User: The target is the Peptidase A2 domain-containing protein from Bacteroidota, and the binder is a minibinder.
Target sequence: MTSLKLIQLNFSTGGYNLLARVIINGKPALFLVDTGSAQTVLDTDHMQKFVSQTELKRNARKNLAPGSTSVYSYIANIETLEIGSIVIKDYKATAVDLSHINRAFRGMGNPQVDGLLGCDLLRHCKATLKFEERVLELGALVEPTEAAQNAIIE
Starting binder sequence: QNEVDLFEASSISLLKVLVEQVFSEEIFERFVKNHPSLKKYSYEEVKKALLEELKESKSLEEFKKGLMAKLGMTKKEFYELMRLIMLS

Here is the predicted structure of the unmutated complex.
Amino acid sequence: MTSLKLIQLNFSTGGYNLLARVIINGKPALFLVDTGSAQTVLDTDHMQKFVSQTELKRNARKNLAPGSTSVYSYIANIETLEIGSIVIKDYKATAVDLSHINRAFRGMGNPQVDGLLGCDLLRHCKATLKFEERVLELGALVEPTEAAQNAIIE
Amino acid sequence: QNEVDLFEASSISLLKVLVEQVFSEEIFERFVKNHPSLKKYSYEEVKKALLEELKESKSLEEFKKGLMAKLGMTKKEFYELMRLIMLS
Repeated sequence: MTSLKLIQLNFSTGGYNLLARVIINGKPALFLVDTGSAQTVLDTDHMQKFVSQTELKRNARKNLAPGSTSVYSYIANIETLEIGSIVIKDYKATAVDLSHINRAFRGMGNPQVDGLLGCDLLRHCKATLKFEERVLELGALVEPTEAAQNAIIE
Repeated sequence: QNEVDLFEASSISLLKVLVEQVFSEEIFERFVKNHPSLKKYSYEEVKKALLEELKESKSLEEFKKGLMAKLGMTKKEFYELMRLIMLS
């Protein structure tokens, strides 16, 4: 089991106020913890720090239909992703344009983020988020007993 | 290559930040340029409507419906405004 200390943002806006330092292909990265997102994503502009340039040649934003909020997403192959002491190998990360988040964060004086840490990785790491302690506890295999689960049914 | 809908992937809290930090008079002017029926509103009126509706809404769907009703917007106009805030 390991604990990852989180960075609290000074200008909280609900679920976007805790940052995690992770390591992508040996390089430090800053992720916004996002329990409201089903999957982890990388920012397309920042991903060239971490992965090969092949998928960076596309500019999908200019090809979107007028009036649409949809953007193209890409797959980035991450050889190693380290979250605390947990190492995830050959992770296929979704990359999307997060410039709206980073533009807003810049206006607030917050750090720029390289991605959003979503539920796919939080579940994989068996994470428990402790808001008051600003800690992400990882890798604790706590198997709920049958009796404990039955007691919760009420 | 797939697609992600940034509005559907967002949250009320994120939208509040974007309206407060990103939604500018320039973005408003770009928005109403192509939507003449909405030129009757000022930037301040639209920004206030956005923030009030976000404060009152418990879901993205509630926010969408509430703002559309408050400003008399079509669905197309709503998503164009969201696109300008998120992608400009």
Nothing here has been tested at the bench: the structures and the effects on binding are all computed predictions. I wonder if you could help me understand the effect of L6F on how well the binder recognises the target.

Model: Recognition is predicted to suffer. The binder's Leu6 sits in the loop after the first strand. Its backbone pairs with the target's Thr69, while its side chain packs against the target's Val71 and His100. The model finds no trustworthy placement for Phe6, so its new contacts can't be read. Perhaps the larger aromatic ring doesn't fit the space that Leu6 fills. The parent stays as it was.

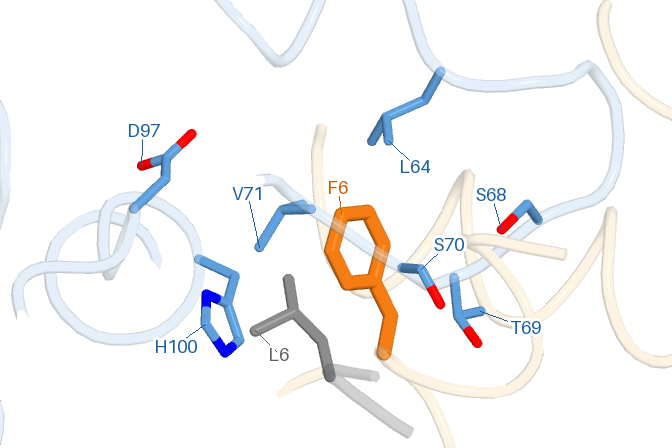
L6F laid onto the parent's pose, with the old side chain gray, the new one orange and target residues including Thr69, Val71 and His100 blue. The close-ups each come from a single predicted structure, whose polar contacts are dashed; some don't hold up in repeat predictions, and the text doesn't count them.

User: Evaluate the effect of V4F on the affinity of the binder for the target.

Model: Affinity is predicted to decrease. Val4 lies in the binder's first strand, where its backbone pairs with the target's Val71 and its side chain packs on Val96. Phe4 keeps both contacts. What disappears is farther off: the hydrogen bond from the backbone of the binder's Met86 to the target's Arg103. The local contacts don't explain the decline, though the extra bulk of Phe may be a strain. Val4 stays.

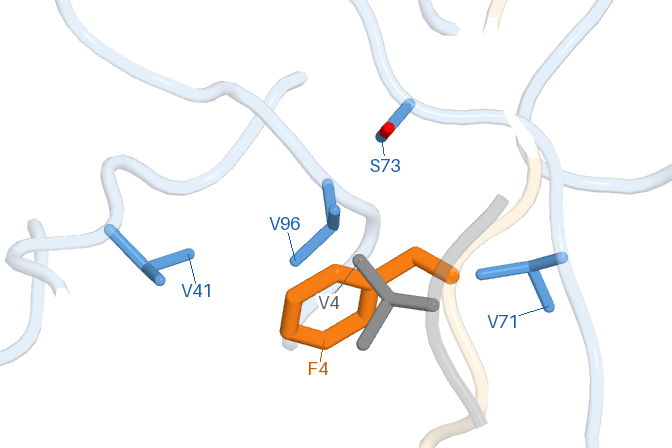
V4F beside the target's Val41, Val71, Ser73 and Val96.

User: Choose one label for N2F/E80N: beneficial, detrimental, or neutral.

Model: Detrimental, and by a large predicted margin. Asn2, near the start of the binder, makes backbone hydrogen bonds with the target's Ser73. Glu80, in the last helix, packs on Gly67. Neither replacement settles into a dependable pose, so the two can't be told apart. One possibility is that greasy Phe2 is a poor match for the polar surroundings of Ser73. Neither change is kept.

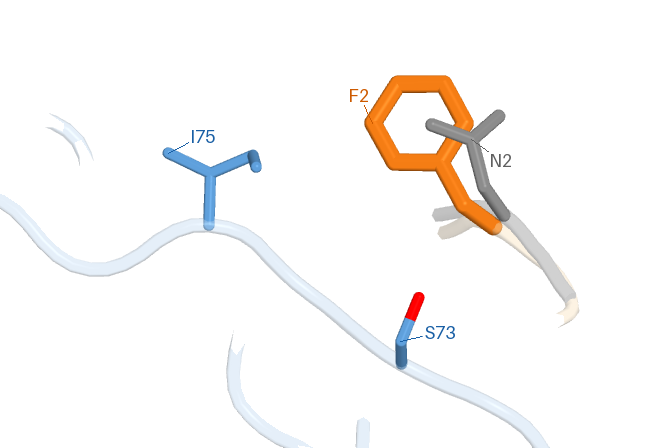
N2F near the target's Ser73 and Ile75.

User: Assume V4Q/Q21T were introduced. Is binding to the target predicted to drop?

Model: Yes, it's predicted to drop a long way. In the parent, Val4 packs on the target's Val96, and Gln21, in the first helix, packs on Ala104 and Met108. The model is unsure where either new side chain goes. Gln4 would put a polar group where Val4 meets another valine, which may be costly, but the shorter Thr21 could share the blame. The parent is unchanged.

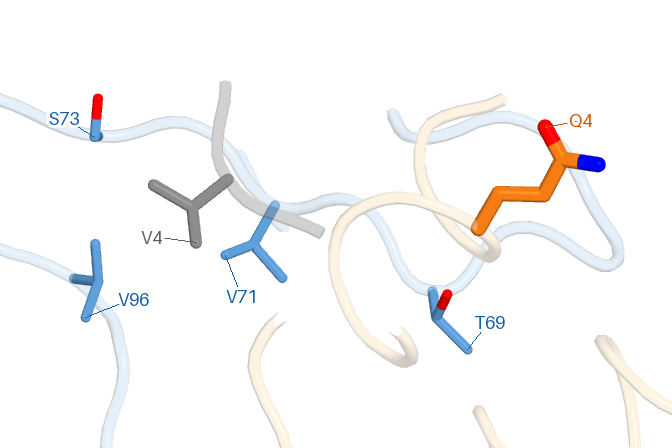
V4Q laid onto the parent's pose, near the target's Thr69, Val71, Ser73 and Val96.

User: Would the binder bind better or worse after N2E/R83N?

Model: Much worse, according to the prediction. Asn2 is the residue whose backbone bonds with the target's Ser73. Arg83, in the last helix, packs across Leu64, Gly67 and Ser68, and its side chain hydrogen-bonds to the backbone of Ser68. Neither Glu2 nor Asn83 can be placed with confidence. Asn83 is shorter than Arg and uncharged, so it probably can't cover the same ground; how much Glu2 adds to the harm is unknown. Both changes are dropped.

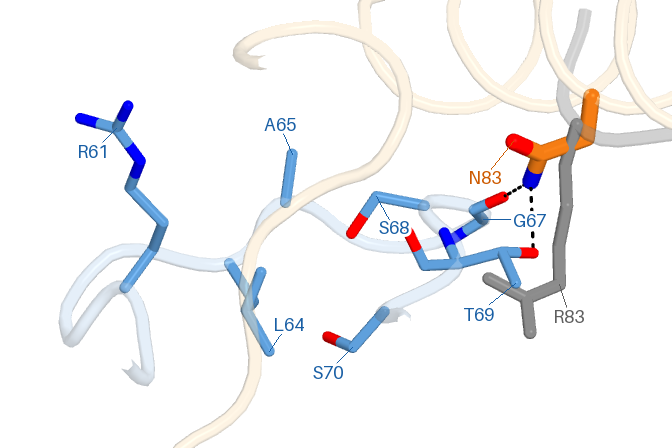
R83N near the target's Leu64, Gly67, Ser68 and Thr69.

User: Could Q1M/S11G give the binder a tighter hold on the target?

Model: No, a looser hold is predicted. Both parent residues are in loops and touch the target only lightly: Gln1 near Arg58, Tyr72, Ser73 and Tyr74, and Ser11 near Tyr16. The new residues have no reliable pose. Contacts this light don't explain the result, and nothing separates the two changes. The parent still stands.

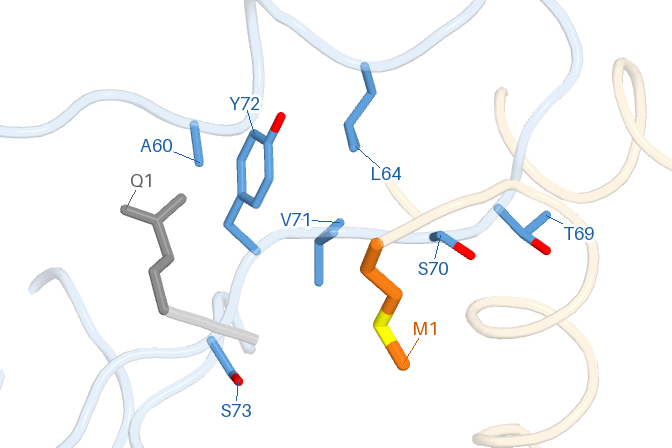
Q1M laid onto the parent's pose, near the target's Leu64, Val71, Tyr72 and Ser73.

User: I'd like to understand what V22N/M86L does to the binder's recognition of the target.

Model: Recognition is predicted to improve. Val22, in the first helix, packs on the target's Arg103 and Ala104; Asn22 instead uses its side chain to hydrogen-bond to the backbone of His100. In the last helix, Met86 gives up its backbone hydrogen bond to Arg103, and Leu86 packs on Thr69. The binder's Val17 also gains packing on Phe105. Asn22's new polar contact may help, but the changes came together, so the credit is shared. Asn22 and Leu86 are now in the parent.

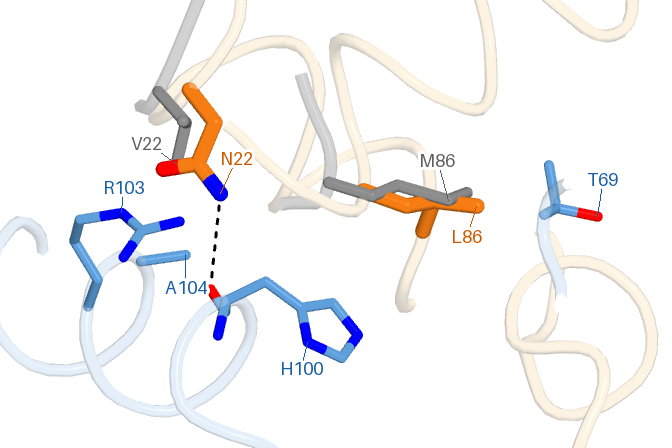
V22N and M86L near the target's Thr69, His100, Arg103 and Ala104.

User: Evaluate the effect of L14I/R83G/L86Y on the affinity of the binder for the target.

Model: A decrease in affinity is predicted, even though several contacts are gained. Leu14, in the first helix, packs on the target's Ile101; Ile14 reaches Leu32 and Leu116 as well. Tyr86 packs on His100 rather than Thr69. Elsewhere, the binder's Val4, Ala9 and Ser11 pick up contacts, while Val17 loses Met108. Arg83 packs on Asn63, Gly67 and Ser68, whereas Gly83 only grazes Ser68 and Thr69. Losing that long side chain may outweigh the gains, though the trial can't prove it. The parent keeps Leu14, Arg83 and Leu86.

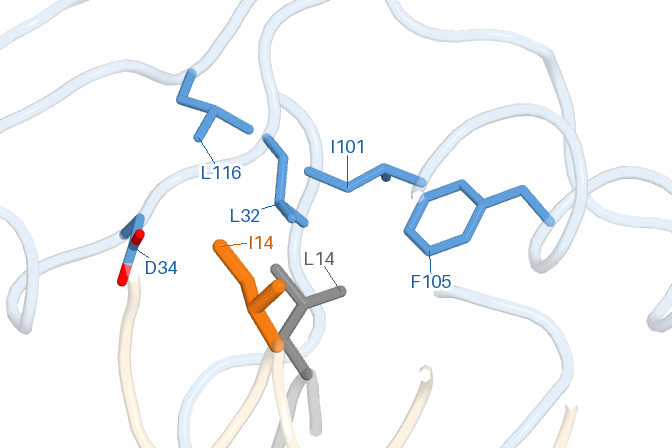
L14I near the target's Leu32, Asp34, Ile101, Phe105 and Leu116.

User: Which label fits E3S/E20D/N22F: beneficial, detrimental, or neutral?

Model: Detrimental, with a large predicted loss. Glu3, in the first strand, packs on the target's Leu64 and makes a backbone hydrogen bond to Ser73. Glu20, in the first helix, packs on Thr13, and Asn22 bonds to the backbone of His100. All three replacements lack a dependable pose. Phe22 has no polar side-chain group to replace Asn22's hydrogen bond, a plausible part of the problem but not an isolated one. The parent remains.

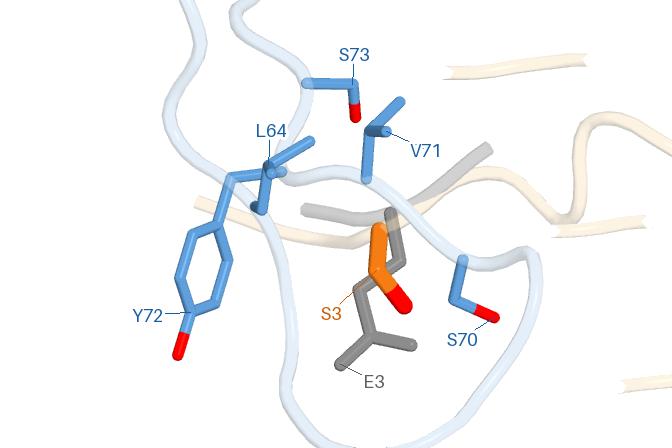
E3S near the target's Leu64, Val71, Tyr72 and Ser73.

User: Suppose N2H/K16Y/K64A were introduced. Is binding predicted to drop?

Model: No, it's predicted to rise. His2 keeps the backbone pairing with the target's Ser73, adds a second backbone hydrogen bond there, and packs on Ile75. In the first helix, Lys16 merely brushes Thr13, while Tyr16 both packs on it and hydrogen-bonds to it. Residue 64 has no steady target contact before or after. One bond is lost, from the backbone of the binder's Gln1 to Ser73. Tyr offers both a ring and a polar hydroxyl, which may suit Thr13, but the three changes aren't separated. His2, Tyr16 and Ala64 join the parent.

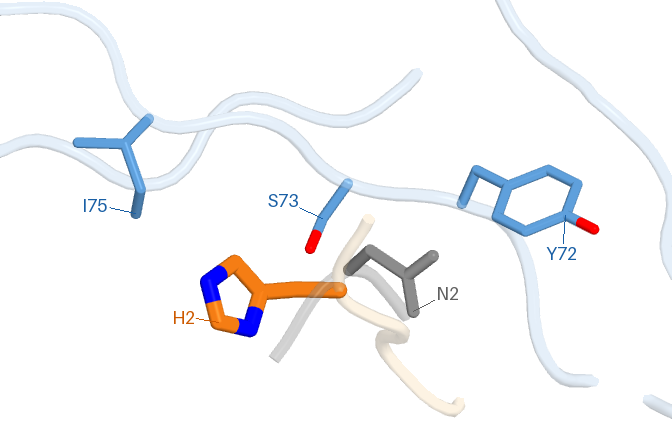
N2H near the target's Tyr72, Ser73 and Ile75.

User: Would the binder bind better or worse after N22K/L86F?

Model: Far worse, the model suggests. The parent's Asn22 hydrogen-bonds to the backbone of the target's His100, and Leu86 packs on Thr69. Neither Lys22 nor Phe86 has a clear pose. Lys22 would bring a positive charge close to the target's Arg103, which may be unfavorable; Phe86 could matter too. Asn22 and Leu86 stay.

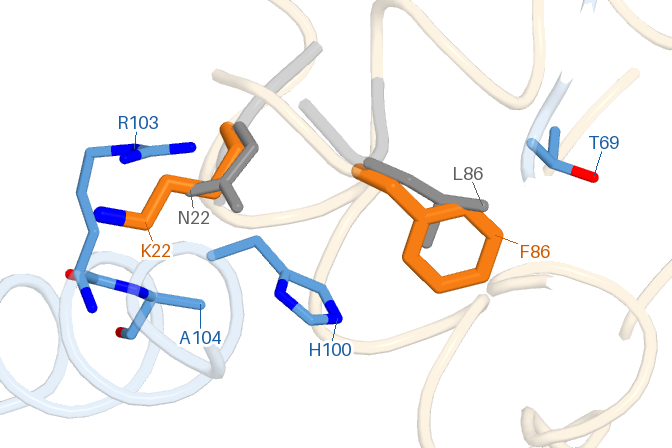
N22K and L86F laid onto the parent's pose, near the target's Thr69, His100, Arg103 and Ala104.

User: Could D5Q/K55S/S88W tighten the binder's hold on the target?

Model: No, the predicted hold is much looser. Asp5, in the first strand, hydrogen-bonds to the target's Thr69 and packs on it. Ser88, at the chain's end, makes a backbone hydrogen bond to Arg103. Lys55, in the third helix, has no steady target contact. None of the new residues is placed reliably. Trp88 is far bulkier than Ser and may disturb that end, but losing Asp5 is an equally open explanation. All three changes are set aside.

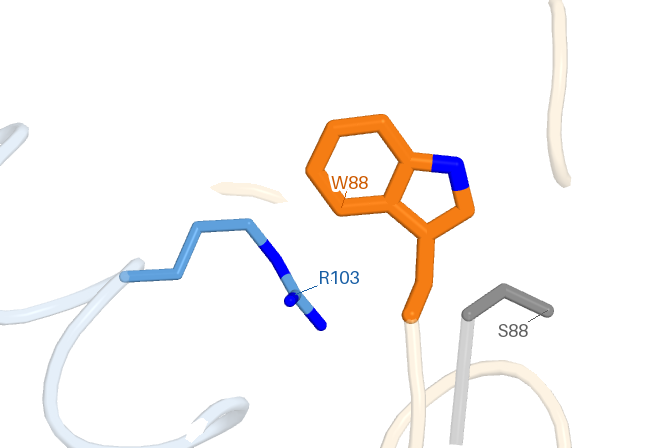
S88W laid onto the parent's pose, near the target's Arg103.

User: How do E8V/L18F/K55E together affect recognition of the target?

Model: Recognition is predicted to suffer badly. Leu18, in the first helix, packs on the target's His100 and Ile101. Glu8, in a loop, only skims Gly36, and Lys55 again has no steady contact. The model can't settle any of the replacements. Leu18 has the most contact to lose, so the bulkier Phe18 is a reasonable suspect, though not a proven one. The parent carries on unchanged.

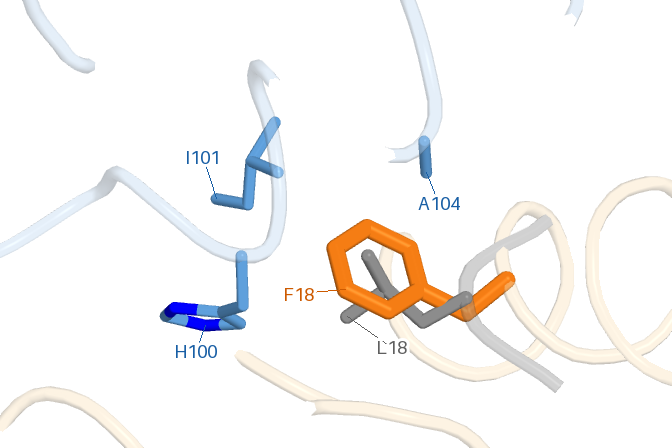
L18F near the target's His100, Ile101 and Ala104.

User: Evaluate the effect of S13Y/Y79S/S88H on the binder's affinity for the target.

Model: Affinity is predicted to fall sharply. Ser13, in the first helix, uses its side chain to hydrogen-bond to the backbone of the target's Tyr16; Tyr13 packs on Phe11 instead. In the last helix, residue 79 lightly touches Gly67 and Thr69 whether it is Tyr or Ser, and His88 keeps the backbone bond to Arg103. The binder's Val17 loses its packing on Phe105. The bulk of Tyr13 may be what upsets this area, but the design doesn't isolate it. The parent keeps all three original residues.

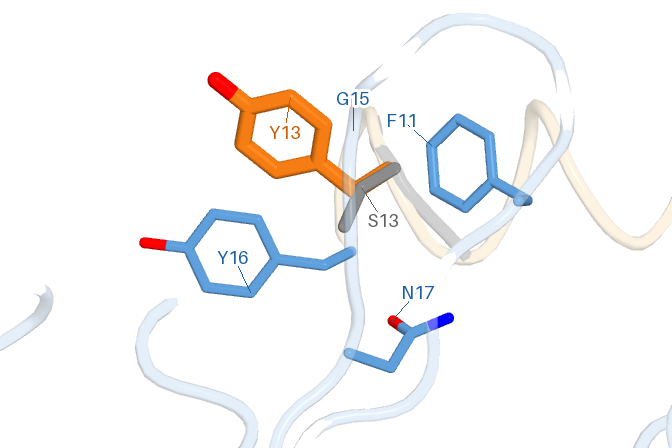
S13Y near the target's Phe11, Gly15, Tyr16 and Asn17.

User: Is A9I beneficial, detrimental, or neutral?

Model: Beneficial, by prediction. Ala9, in the loop before the first helix, makes only slight contact with the target's Asp34, Ser37 and Leu116. Ile9 packs properly on Ser37 and Leu116. The larger apolar side chain probably makes better use of the greasy surface of Leu116. As this is a single change, the predicted gain belongs to it, and Ile9 enters the parent.

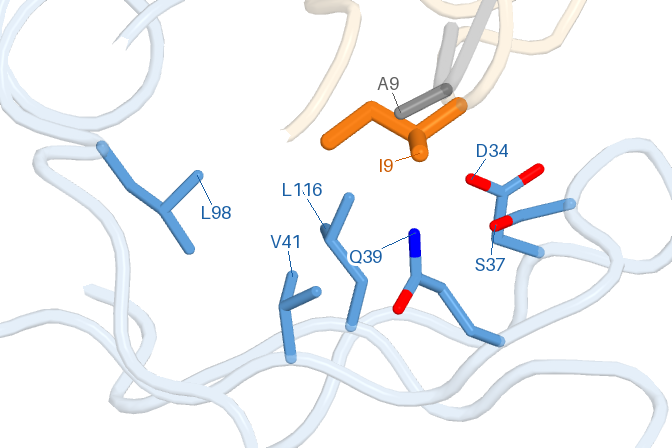
A9I near the target's Asp34, Ser37, Val41, Leu98 and Leu116.

User: Which design ends up best, and how does it compare with the start?

Model: The best is the one carrying N2H/A9I/K16Y/V22N/K64A/M86L, predicted to bind far better than the start, with a confidently modelled interface.
Final binder sequence: QHEVDLFEISSISLLYVLVEQNFSEEIFERFVKNHPSLKKYSYEEVKKALLEELKESKSLEEFAKGLMAKLGMTKKEFYELMRLILLS

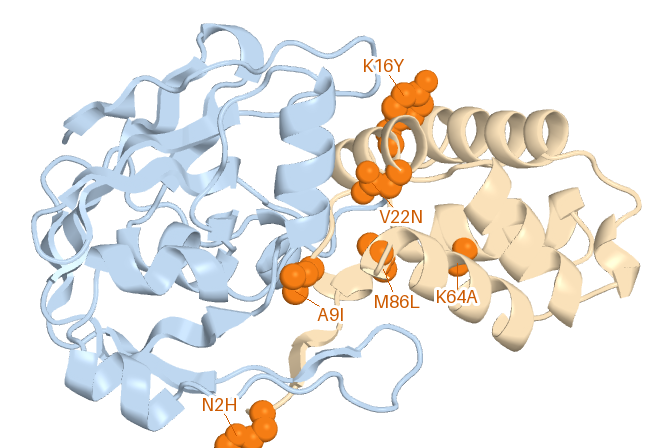
The whole final complex, target pale blue and binder pale orange, with the side chains that differ from the start as orange spheres.

User: So what does this target want from a binder?

Model: The predictions favor a first strand that pairs, backbone to backbone, with the target's Ser73, Val71 and Thr69 through binder residues 2, 4 and 6. Position 2 does best with His, while Phe and Glu fare badly in combined changes. Val suits position 4: Phe is worse alone, and Gln is in a failed pair. Leu suits position 6, and Asp5 is worth keeping for its contact with Thr69.

In the first helix, keep Leu at 14 and 18, facing Ile101 and its neighbors, and small Ser at 13. Tyr16 and Asn22 both arrive in successful combinations, and Phe or Lys at 22 appears only in failed ones. Ile9 has the clearest support, as an apolar side chain against Leu116.

In the last helix, keep long, charged Arg at 83, since Asn and Gly both appear in losing designs. Leu is favored at 86 over Tyr or Phe. Avoid extra aromatic bulk where a compact side chain already fits, and avoid polar groups facing Val96. Most of these warnings come from changes made together, so treat them as leanings, not rules.